# Mutations in a minibinder against a DinB-like domain-containing protein

The target is a DinB-like domain-containing protein from the Asgard group.

Target sequence: MQYTTKTFLKKMKYRRKHWDSLINTIIKKRLDKEKISEKWYFKDVICHITWYDIEVLKALETKSIVESKFWNASISERNEMIFNDTQEITLDKILKESKRVFKDLINKIEDLSDEDLNSDEYIKRKSDKRITWDFVGANDFWHFEDHEDVLIERFDLDYGM

Starting minibinder: MSAKERKRERFLRYVPKRKVARLFERFPELRERFTAEELEEGLREYWLRGNIGIPDEVIAKFFLKR

Folding the sequences together gives this model.
Amino acid sequence: MQYTTKTFLKKMKYRRKHWDSLINTIIKKRLDKEKISEKWYFKDVICHITWYDIEVLKALETKSIVESKFWNASISERNEMIFNDTQEITLDKILKESKRVFKDLINKIEDLSDEDLNSDEYIKRKSDKRITWDFVGANDFWHFEDHEDVLIERFDLDYGM
Amino acid sequence: MSAKERKRERFLRYVPKRKVARLFERFPELRERFTAEELEEGLREYWLRGNIGIPDEVIAKFFLKR
Repeated sequence: MQYTTKTFLKKMKYRRKHWDSLINTIIKKRLDKEKISEKWYFKDVICHITWYDIEVLKALETKSIVESKFWNASISERNEMIFNDTQEITLDKILKESKRVFKDLINKIEDLSDEDLNSDEYIKRKSDKRITWDFVGANDFWHFEDHEDVLIERFDLDYGM
Repeated sequence: MSAKERKRERFLRYVPKRKVARLFERFPELRERFTAEELEEGLREYWLRGNIGIPDEVIAKFFLKR
């Protein structure tokens, strides 16, 4: 067992702190006004991460992704769904929502036993089995770590966030 | 060396090492097949070919099937 619930929560909170620090740097430098890619601004990165956290929370609450339109869609389809649903949301609003959703996710993980966190059957899936902590990590802190790398490179930032 | 070249070198050195640690954590069978240095070098080549944004599980399968 690689994680207890306690040690996994420590990692989640630690990684979020670094992400929040990068968010503050981006805003302070007014880099949220600059394009990251052809279509995306910083707001779109925050929306994208927030929607994944929302869907992770739903998966943990229902204990199944078998009927999930989101998890059964391709990555490209998910990106399009999120982008189309979030064009009217302001950066300030999504930053508040991101914090609220993360707090709800932390509270949900706090309620998991060590056994459920390390189970590959806690969330029912159509095909491959997946350990709960890997599912959560891949779609939360490992997800925003990938975006951190892109943002740091795009804006020539220091890694000492 | 230019500032742009120094930034690129820092990115390549830093990102592959962090990603290797993450891959070993998620897919410990990679430790049985590869040293950290071998996986780092493989990732640099993979990353430089524009395979950014590929899920870790796809990357792990690529290395394990080789």

All structures and outcomes below come from a structural model and, however plausible, have not been verified by experiment.

## 1. Candidate R22N

R22N, in the binder's first helix, is predicted to boost binding greatly. The arginine forms salt bridges with target E145 and D146, lies against W142 and hydrogen-bonds to its backbone. Asparagine gives up the salt bridges but stays against W142, hydrogen-bonding to both it and E145. Nearby, binder V15 gains contact with target Y159, and binder R26 with target A138. A compact polar side chain may let the helix settle better here. The mutation is carried forward.

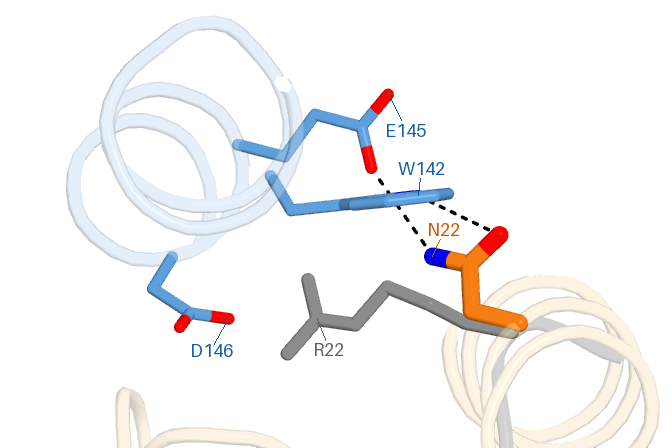
R22N beside target W142, E145 and D146, with the old side chain in gray, the new one in orange and target residues in blue. The close-ups each come from a single predicted structure, whose polar contacts are dashed; a bond that most other predictions lack is treated as absent in the text.

## 2. Candidate K65S

With K65S, predicted binding is essentially unchanged. Neither lysine nor serine at this position in the binder's fourth helix makes lasting contact with the target. The best design so far retains K65.

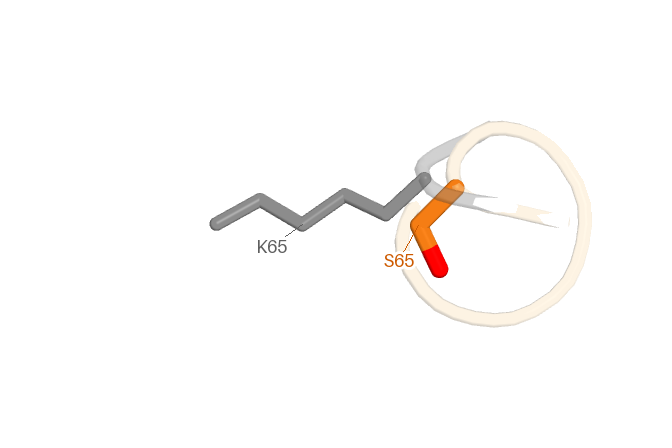
K65S, with no target residue near enough to be drawn.

## 3. Candidate F11N/E32D

F11N/E32D is expected to be a stronger binder than the best design so far. In the first helix, F11 rests against target D149, I152 and E153. Asparagine instead hydrogen-bonds to the backbone of target L157 and touches Y159, while binder W47 takes up contact with D149 and E153. Position 32, in the second helix, stays clear of the target with either residue. The new hydrogen bond is a plausible cause, although this candidate cannot separate the mutations. Both are kept.

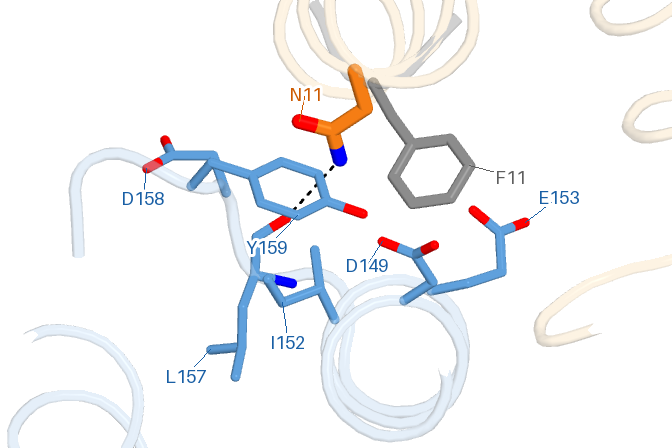
F11N among target D149, I152, E153, L157, D158 and Y159.

## 4. Candidate R26G/D56A

Under R26G/D56A, the modelled interaction gets far weaker, and no reliable bound arrangement emerges. Binder R26, in the first helix, had paired with target D134 and leaned on W142, despite the like charge of target R130 nearby. Glycine can make neither side-chain contact and tends to destabilize helices. Binder D56, in the fourth helix, had sat near the similarly negative target D146. Any relief from removing that charge does not rescue the candidate, but neither mutation can be blamed individually. Both are dropped.

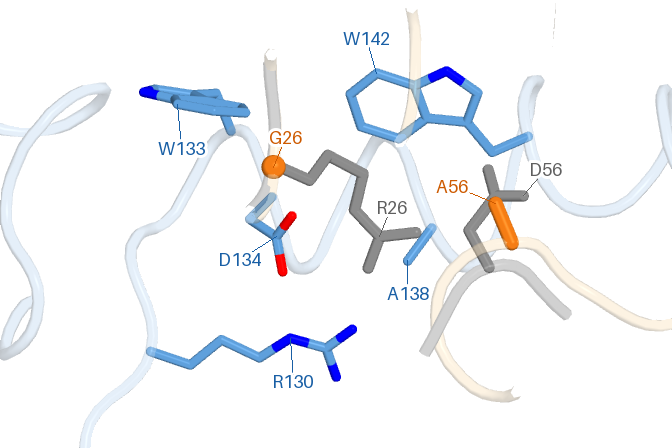
R26G/D56A laid onto the earlier design's pose, with target R130, W133, D134, A138 and W142.

## 5. Candidate G53K

G53K is computed to be strongly unfavorable. This binder loop glycine only grazes target D146, D149 and V150. Lysine reaches V150 but forms no salt bridge, and binder W47 and I52 both lose target E153. The loop probably needs glycine's small size or backbone freedom, and G53 stays.

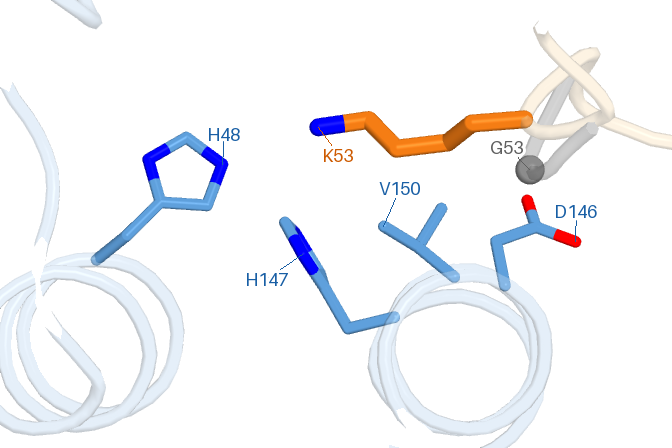
G53K near target H48, D146, H147 and V150.

## 6. Candidate R18E

R18E is predicted to diminish binding severely. From the binder's first helix, R18 forms salt bridges with target E145 and D149. With glutamate, the model cannot place the binder with confidence, presumably because attraction to these carboxylates turns into repulsion. The mutation is discarded.

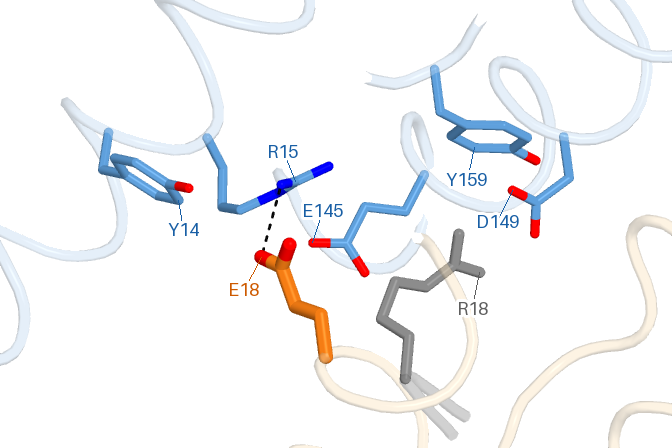
R18E with target Y14, R15, E145, D149 and Y159.

## 7. Candidate P55R

P55R leaves predicted binding about where it was. The binder's loop proline just brushes target D146, whereas arginine reaches target I75, and binder K19 gains a salt bridge with target D149. These extra contacts bring no clear advantage, so proline remains.

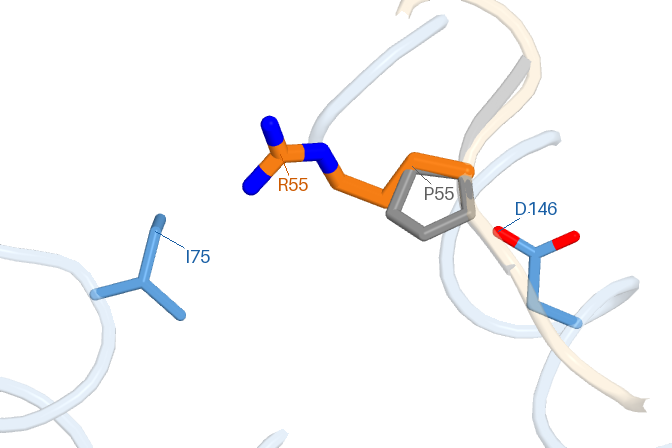
P55R with target I75 and D146.

## 8. Candidate K7H

The modelled interaction holds steady with K7H, in the binder's first helix. Like lysine, histidine hydrogen-bonds to the backbone of target D156 and lies against L157 and D158, although it no longer nestles against D156 itself. The preserved hydrogen bond may matter more than a full positive charge. K7H is not adopted.

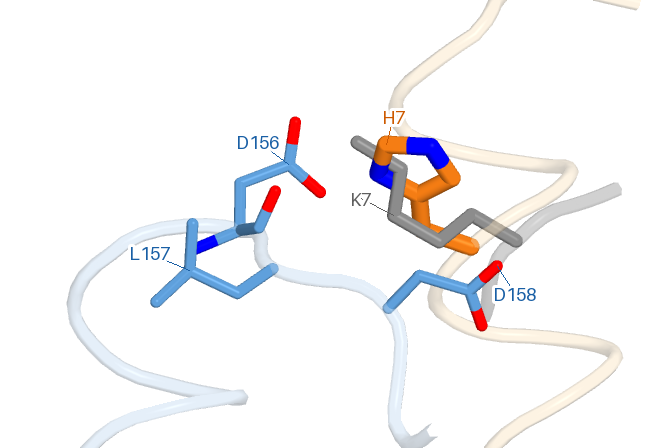
K7H beside target D156, L157 and D158.

## 9. Candidate P55L

Predicted binding is sharply reduced by P55L. Leucine makes no persistent target contact in place of proline's light touch on D146, and binder I52 loses target D149 and E153. The loop may be displaced, but since arginine is tolerated, losing proline cannot be the whole explanation. P55 is retained.

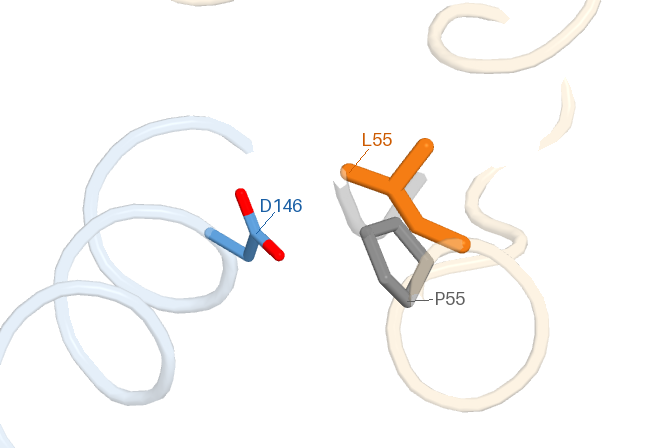
P55L near target D146.

## 10. Candidate I52R

I52R is expected to be a weaker binder. In the binder's loop, isoleucine fits against target D149, V150 and E153. Arginine hydrogen-bonds to Y159 but loses V150, and forms no salt bridge with either acid. Binder K7 also loses its hydrogen bond to target D156, and binder R10 its salt bridge with target D158. A compact nonpolar side chain appears to seat the binder better, and I52 stays.

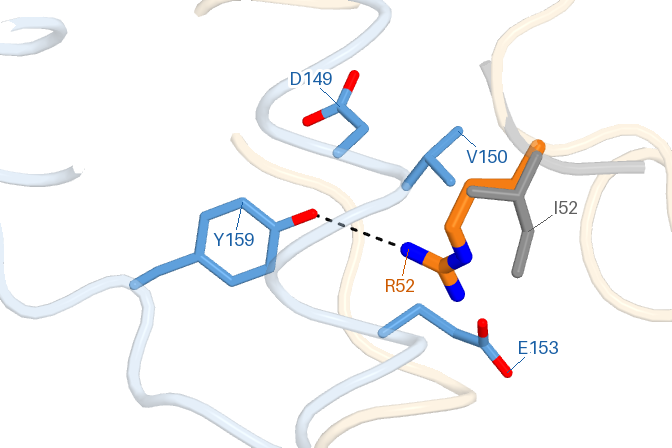
I52R with target D149, V150, E153 and Y159.

## 11. Candidate R18K

Although it conserves charge, R18K is computed to be unfavorable. Lysine keeps the salt bridge with target D149 but loses E145, as does binder N22. Together with R18E, this suggests that positive charge helps but that arginine's broad guanidinium group is needed to span both acids. Arginine is kept.

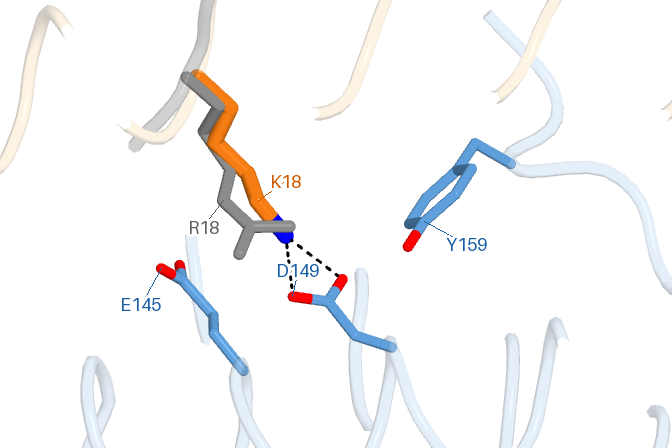
R18K with target E145, D149 and Y159.

## 12. Candidate I59T

Predicted binding is improved by I59T, in the binder's fourth helix. Neither residue engages the target consistently, so the contacts do not explain the gain. The mutation joins the best design so far.

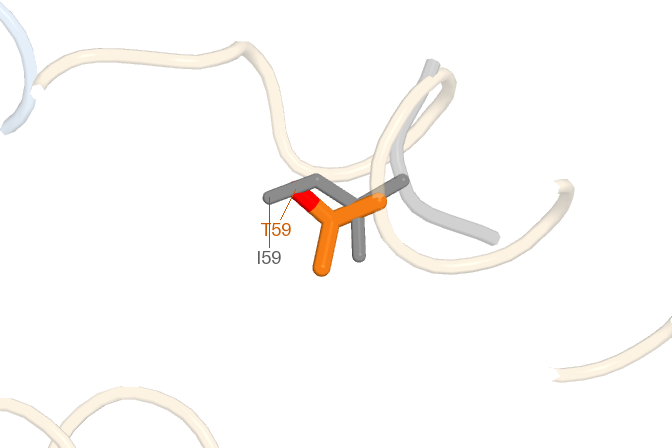
I59T, with no target residue close enough to appear.

## 13. Candidate N11F

Restoring phenylalanine through N11F makes the modelled interaction much weaker. The binder loses its hydrogen bond to the backbone of target L157, and the ring touches E153 instead of D158 and Y159. The pose shifts, and salt bridges from binder K4 and R10 to target D156 and D158 disappear. Tested alone, this reversal supports the view that N11 anchors the helix to the target loop. N11 remains.

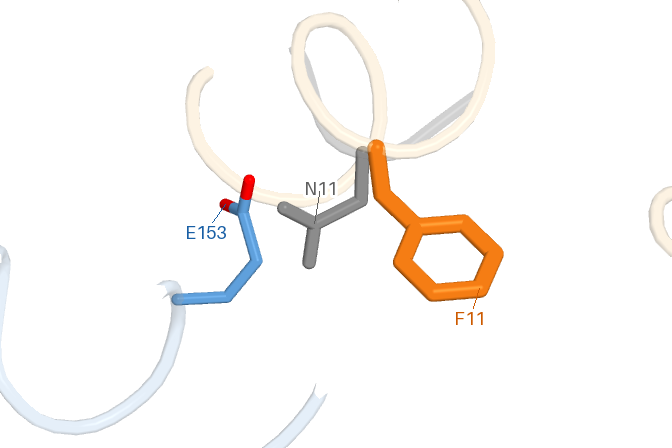
N11F near target E153, with the old binder laid onto the new pose.

## 14. Candidate V15M/D56E

V15M/D56E is predicted to diminish binding substantially. In the binder's first helix, methionine touches target Y159 just as valine does, while in the fourth, E56 avoids the close approach of D56 to target D146. However, binder R18 trades target E145 for E148, and binder E57 loses its salt bridge with target R130. These rearrangements may account for the loss, but cannot be assigned to either mutation. Neither is carried forward.

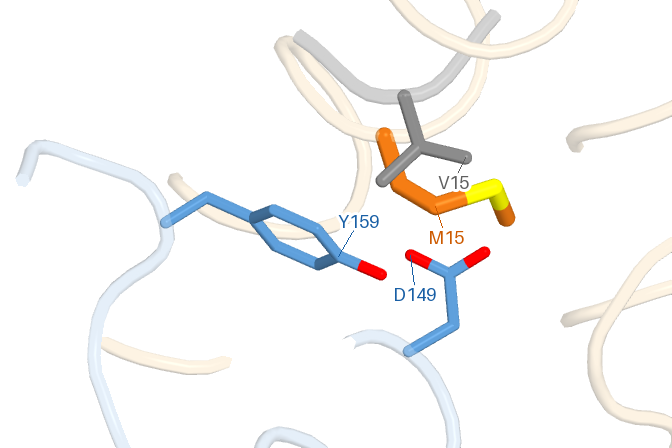
V15M with target D149 and Y159.

## 15. Candidate W47R

W47R, in the binder's third helix, is expected to give a much weaker binder. Tryptophan lies across target D149 and E153. Arginine offers only a salt bridge with E153, and binder K4 loses its own with target D156. The broad ring seems more valuable than charge complementarity here, so W47 stays.

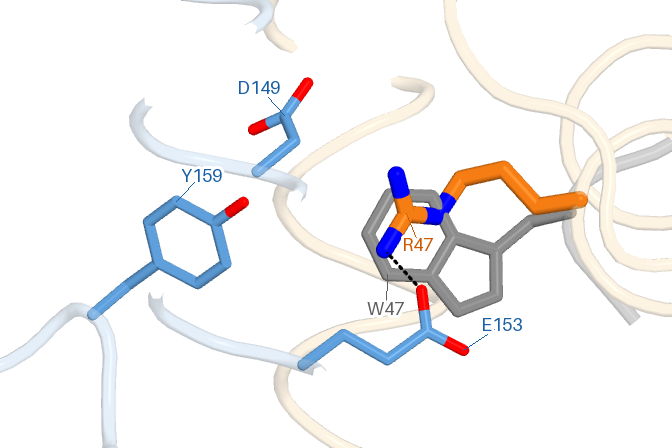
W47R with target D149, E153 and Y159.

## 16. Candidate N11F/I52L

With N11F/I52L, predicted binding is reduced. Leucine preserves the binder loop's contacts with target D149, V150 and E153. Phenylalanine again forfeits the hydrogen bond to target L157 and settles on D149, I152 and E153, while binder W47 loses both acids, suggesting that the rings compete for this surface. The decline is milder than with N11F alone, but I52L is untested by itself. Neither mutation is kept.

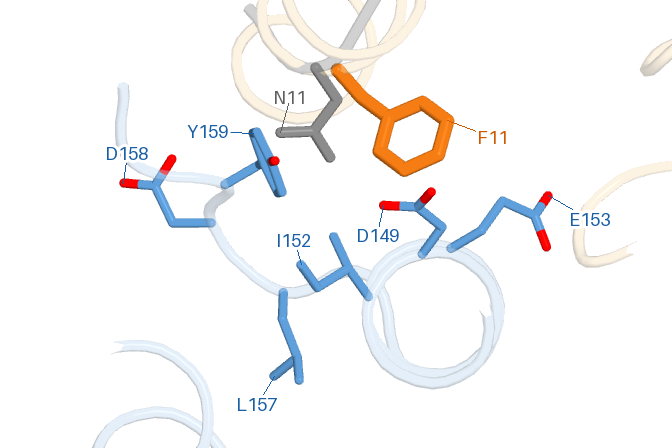
N11F among target D149, I152, E153, L157, D158 and Y159.

## The final design and what the target favors

The best design overall carries F11N/R22N/E32D/I59T. It has a confidently modelled interface and is expected to be a far stronger binder than the starting design.

Final sequence: MSAKERKRERNLRYVPKRKVANLFERFPELRDRFTAEELEEGLREYWLRGNIGIPDEVTAKFFLKR

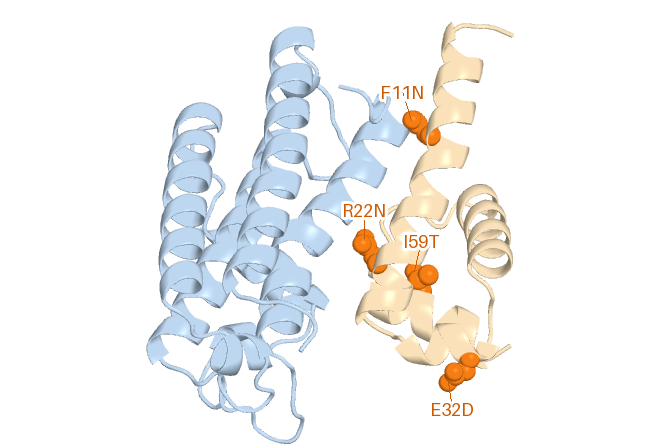
The final complex, with the target in pale blue, the binder in pale orange and side chains that differ from the start as orange spheres.

The predictions favor a binder whose first helix carries most of the interface: arginine at 18 to span target E145 and D149, asparagine at 22 against target W142 and E145, and asparagine at 11 to bond with the target L157 backbone. Binder position 7 can reach the target D156 backbone with lysine or histidine. Binder K4, R10, K19, E25, R26 and E57 supply further salt bridges, though none is tested alone. Against target D149, V150 and E153, the predictions favor the nonpolar bulk of binder W47 and I52, with glycine at 53. Threonine at binder position 59 is preferred for reasons that remain unclear.

In the binder, the predictions argue against phenylalanine at 11, glutamate or lysine at 18, leucine at 55, and the combinations R26G/D56A and V15M/D56E. Although this face of the target is acidic, positive charge is no general remedy: arginine at 22, 47 or 52 and lysine at 53 are all computed to be less favorable than the neutral residues of the final design.